The target is the DNA mismatch endonuclease Vsr from Acidisoma cellulosilyticum.

Target sequence: MAAIRTGNTKPELAVRRALHARGFRYRLHVKALPGTPDLVMPGRRVAVFVHGCFWHGCLKCDRGIRRPKENAEFWAKKLTQNQARDSRNVVDLQALGWRVVTFWECDTRSKEKLESAIDGLQTFVRV

Starting minibinder: PFAGLTEYAFYRALEEYFVARPTGLENDPNLPPEERRAYRAVRRAYEAGMSPEEMFEAYEELEQ

A model of the two together, with the target as the first chain:
Amino acid sequence: MAAIRTGNTKPELAVRRALHARGFRYRLHVKALPGTPDLVMPGRRVAVFVHGCFWHGCLKCDRGIRRPKENAEFWAKKLTQNQARDSRNVVDLQALGWRVVTFWECDTRSKEKLESAIDGLQTFVRV
Amino acid sequence: PFAGLTEYAFYRALEEYFVARPTGLENDPNLPPEERRAYRAVRRAYEAGMSPEEMFEAYEELEQ
């Protein structure tokens, strides 16, 4: 079996807990911003998305690469729509002066990967 | 058939069912009750002949 799944913990929650443990301040689900980012750091003007790998097409892991054979046209269309929306949200957020960081579900699956991803965020948000 | 499910639970159940169809998720004590219920709902909808498109349409109508 792969490492005990953190699937009993929502990927977004895993990221929030790790950020909180490091002392980051953030707001959740700000509807006024394009795409309603999963969390934002207003003082740093950083918007954070936490993407499901299957739903958003992660290129790093099996979940993001595998495609259902049944109803393949529907699933391909759904993925394309999600990716187009993701791109549009990033462009719109950047036009409003926000920096955008994306965490992938697979980055939250082990403590090692999650800590590494948070290290990357921490470097990114340094002013 | 998807009443009361959070978006996360519904999407997770769709992913699990259509990608891997793993057995035992409906009764997995390590899985939150809402996720177990969502997986069961998706399975039952599939067995009743609903396509994933129809499942999305049904769920989206509940979201207002």

Every structure and binding outcome described here comes from computation, not from measurement.

The first candidate, A9Q+R21K+P22E+F56D, is expected to be a stronger binder than the starting design. In the binder's first helix, Q9 makes no lasting contact, K21 gives up a salt bridge to target E70, and E22 gains hydrogen bonds to the backbone of target K69 and E70. In the third helix, F56 lay against target W55, F74, W75 and K78; D56 keeps F74 and forms a salt bridge with K78. The new polar contacts may outweigh the lost ones, but the pose shifts and no mutation is isolated. This becomes the template.

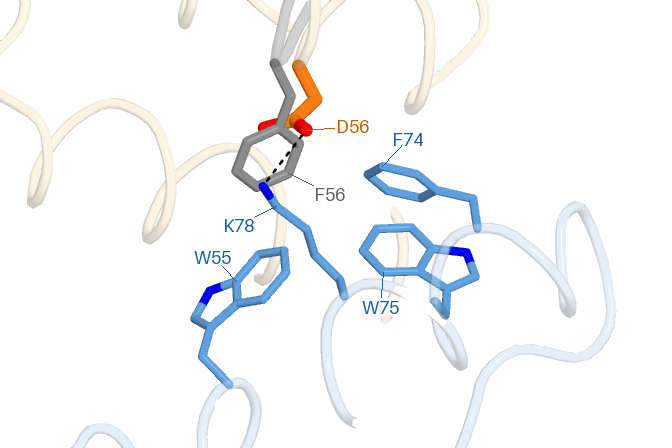
F56D beside target W55, F74, W75 and K78, with the old side chain gray, the new one orange and target residues blue. Each close-up shows one of several predicted models, with close polar atoms joined by dashes; a bond that most other predictions lack is treated as absent in the text.

Q9R+Y11M+V19G+S51D is predicted to diminish binding sharply, and yields no reliable complex. In the template, Y11 rests on target W55 and V19 on F54, while Q9 and the loop residue S51 contribute little. Glycine removes a hydrophobic side chain and tends to destabilize helices, making V19G a plausible culprit.

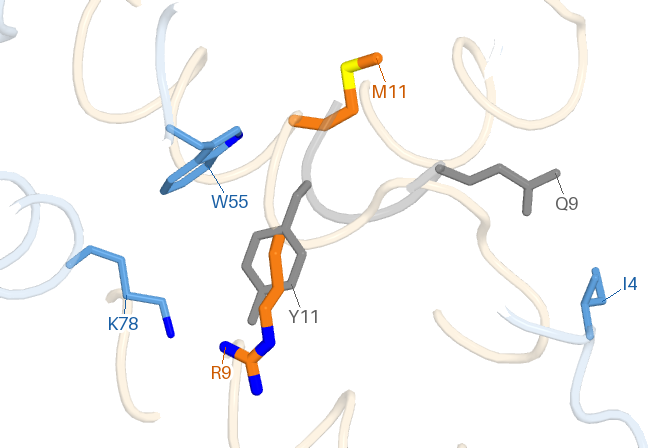
Y11M and Q9R overlaid on the earlier pose, with target I4, W55 and K78.

Y11M alone is predicted to leave binding about unchanged, and is not kept. Methionine loses the backbone hydrogen bond to target W55 but still lies against that residue and reaches K78. The pose shifts, and binder E7 pairs with target R85. Tyrosine thus appears replaceable here, and Y11M alone does not account for the previous loss.

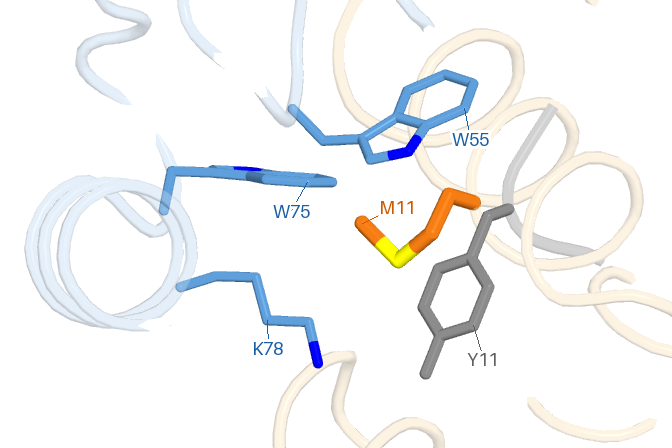
Y11M near target W55, W75 and K78.

With T6I+T23F, the candidate is expected to be a much weaker binder. Loop residue T6 has no steady partner, whereas T23, late in the first helix, touches target R66 and shares a backbone hydrogen bond with it. A phenyl ring may fit poorly there, although no dependable pose is available to check.

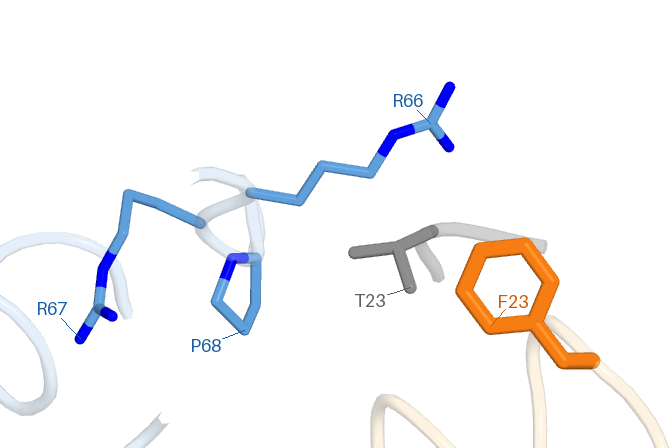
T23F overlaid on the earlier pose, beside target R66, R67 and P68.

E15V+P52M is predicted to diminish binding greatly, leaving the placement uncertain. Binder E15 lies against target F54, W55 and R63 and forms a salt bridge with R63, which valine cannot do. P52, at the start of the third helix, meets target N71, F74 and W75. Either mutation could disturb an aromatic patch.

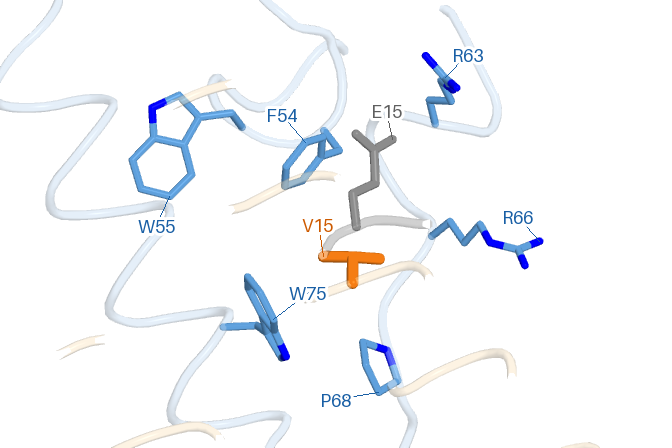
E15V among target F54, W55, R63, R66, P68 and W75.

A far weaker binder is expected from Y11L+L25A, which has no well-defined pose. In the template, Y11 contacts target W55, and the loop residue L25 covers target D62, R63 and R66. Alanine probably cannot span that surface, but branched leucine might also suit position 11 less well than flexible methionine.

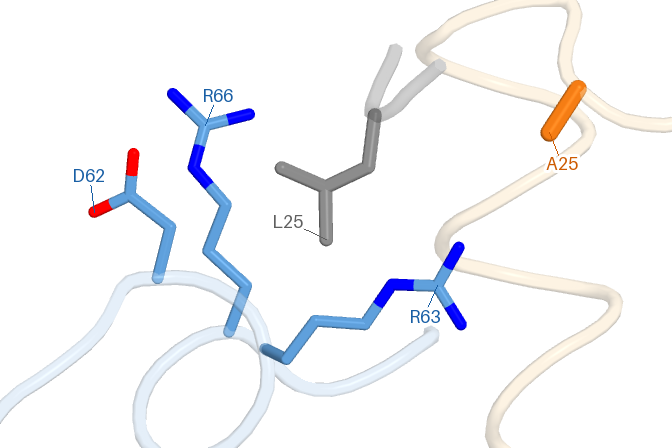
L25A overlaid on the earlier pose, with target D62, R63 and R66.

R12K is predicted to boost binding, and becomes the template. Like arginine, this first-helix lysine forms a salt bridge with target E105 while sitting near the positive R63 and R109. As the pose shifts, binder V19 gains target R63 and T23 loses most of its contact with R66. The smaller charged group may fit more easily between arginines, though its unchanged partners offer no clear explanation.

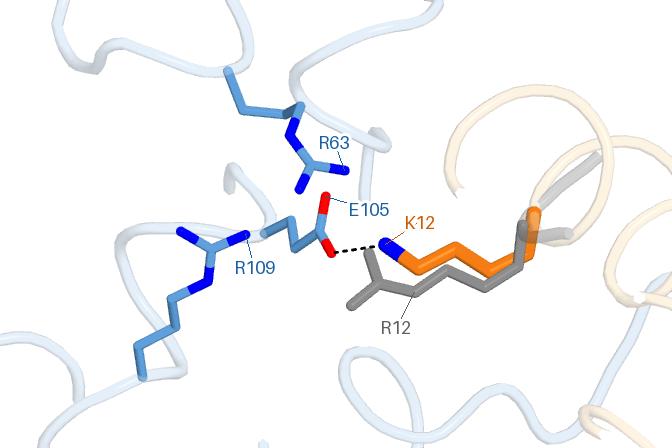
R12K with target R63, E105 and R109.

The candidate E15D+F18P is expected to be a much weaker binder, with no trustworthy placement. Aspartate retains the charge of E15 but has less reach toward target F54, W55 and R63. Proline removes the ring that meets target W75 and is likely to distort the first helix.

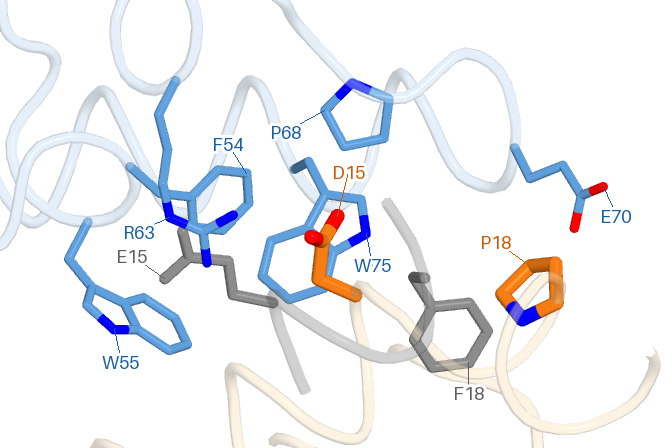
E15D and F18P with target F54, W55, R63, P68, E70 and W75.

Y11H+L14F is predicted to diminish binding markedly. H11 preserves the tyrosine's contacts with target W55, and F14 adds F74 to the leucine's W55 and W75. However, the pose shifts: binder E15 loses target W55, V19 loses R63, and E22 loses its hydrogen bond to K69. A larger ring may gain local contact at its neighbors' expense, though the histidine could also be responsible.

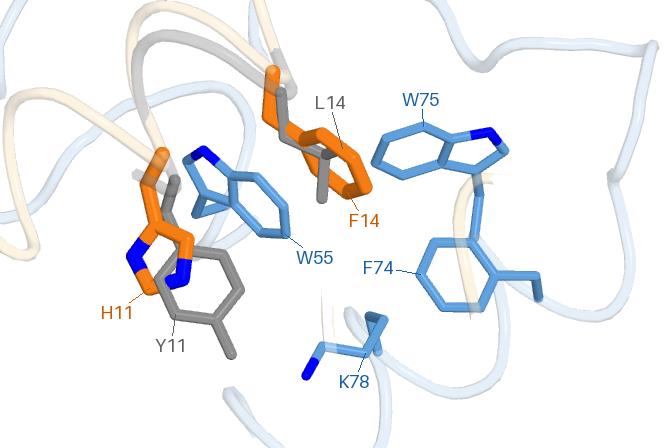
L14F and Y11H beside target W55, F74, W75 and K78.

For E15L+A48S, the expectation is a far weaker binder without a settled pose. A48, in the second helix, has no steady target contact, so suspicion falls on position 15. Leucine offers hydrophobic surface to target F54 and W55 but no charge to pair with R63.

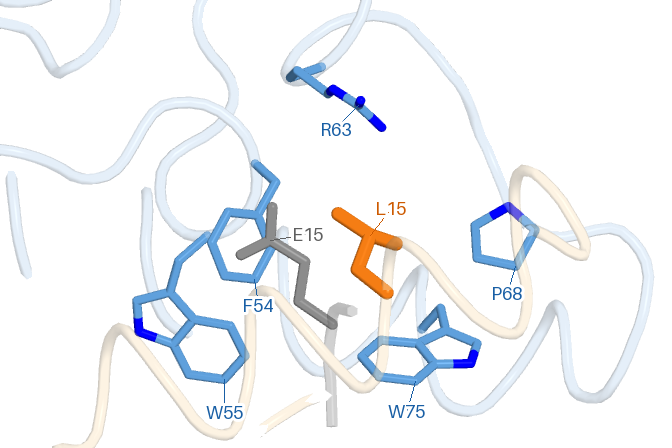
E15L among target F54, W55, R63, P68 and W75.

L14S+E63D is predicted to diminish binding severely, and its placement is unresolved. Binder E63, near the end of the third helix, has no lasting partner, while L14 nestles against target W55 and W75. A small polar serine would probably leave those tryptophans poorly covered.

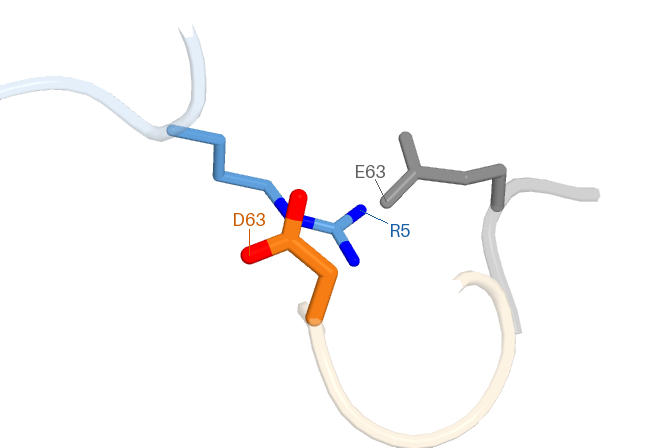
E63D overlaid on the earlier pose, with target R5.

T23I on its own is expected to give a much weaker binder. The template's T23 only grazes target R66, and the mutant has no reliable pose. Isoleucine replaces a hydroxyl with hydrocarbon, but so marginal a contact does not explain the loss.

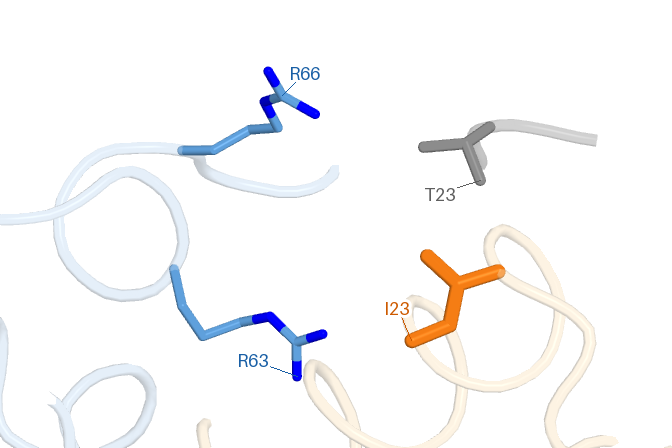
T23I overlaid on the earlier pose, near target R63 and R66.

E7R+T23I is predicted to boost binding, and becomes the template. In a shifted pose, I23 lies against target R66 and P68 and shares a backbone hydrogen bond with R66, while binder V19 trades R63 for P68 and W75. Early in the first helix, E7 had no steady partner, and R7 merely approaches the like-charged target K78. Since T23I alone fares badly, its fit appears to depend on R7, for reasons the contacts do not reveal.

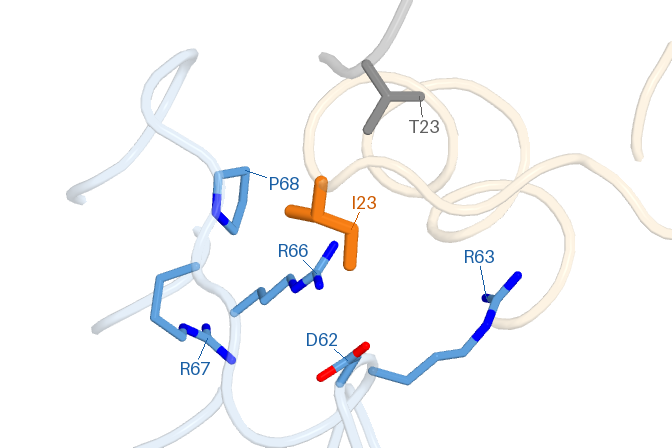
T23I with the old binder overlaid on the new pose, beside target D62, R63, R66, R67 and P68.

E15R+E22D is expected to make a far weaker binder, with no dependable complex. Arginine at 15 would face target R63 with a like charge in place of a salt bridge. The shorter D22 may also fall short of the target backbone at K69 and E70.

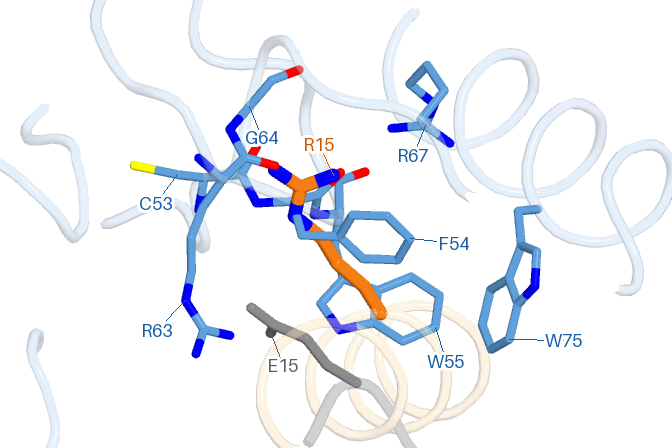
E15R overlaid on the earlier pose, with target residues including F54, W55, R63 and W75.

A large drop in binding is predicted for K12F+L31E, whose pose is uncertain. Phenylalanine cannot maintain the K12 salt bridge to target E105. That seems the likelier cause, because the loop residue L31 only brushes target N8.

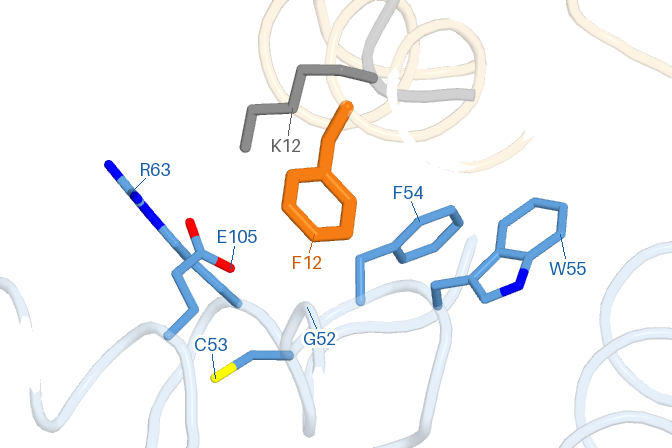
K12F near target residues including F54, W55, R63 and E105.

Y8Q+L14W+E16W+E22Y is expected to be a much weaker binder, and cannot be placed reliably. In the template, Y8 rests on target K10 and P11, L14 on W55, E16 pairs with R63, and E22 bonds to the K69 and E70 backbone. Three bulky rings may crowd the interface while two useful carboxylates disappear, but the effects cannot be separated.

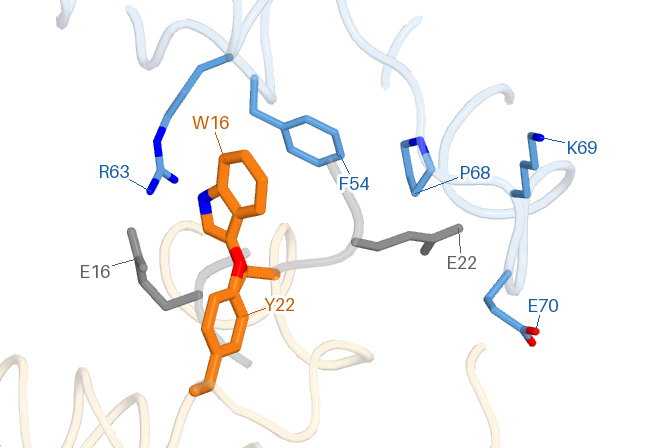
E22Y and E16W overlaid on the earlier pose, with target F54, R63, P68, K69 and E70.

The best design overall carries E7R+A9Q+R12K+R21K+P22E+T23I+F56D. It has a confidently modelled interface and is expected to be a far stronger binder than the starting design.

Final sequence: PFAGLTRYQFYKALEEYFVAKEIGLENDPNLPPEERRAYRAVRRAYEAGMSPEEMDEAYEELEQ

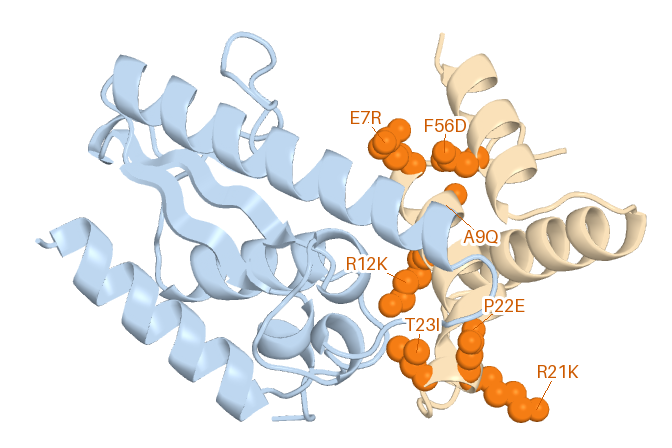
The whole final complex, with the target pale blue, the binder pale orange and side chains that differ from the start as orange spheres.

The predictions favor a binder that covers the target's aromatic F54, W55, F74 and W75 with hydrophobic side chains: tyrosine or methionine at 11, L14, F18, V19 and P52. Binder Y8 and L25 extend the contact to target K10 and P11 and to D62 and R63, respectively. Around this core, the preferred design matches charges, with E15 and E16 facing target R63, K12 facing E105, and D56 and E60 facing K78. Binder E22 hydrogen-bonds to the target loop at K69 and E70, and I23 meets R66 and P68, though it is favored only alongside R7.

The predictions argue against replacing E15, resizing L14, removing the positive charge at 12, or putting glycine or proline at 19 or 18, respectively. Each of these warnings comes from combined mutations, so the individual causes remain inferences.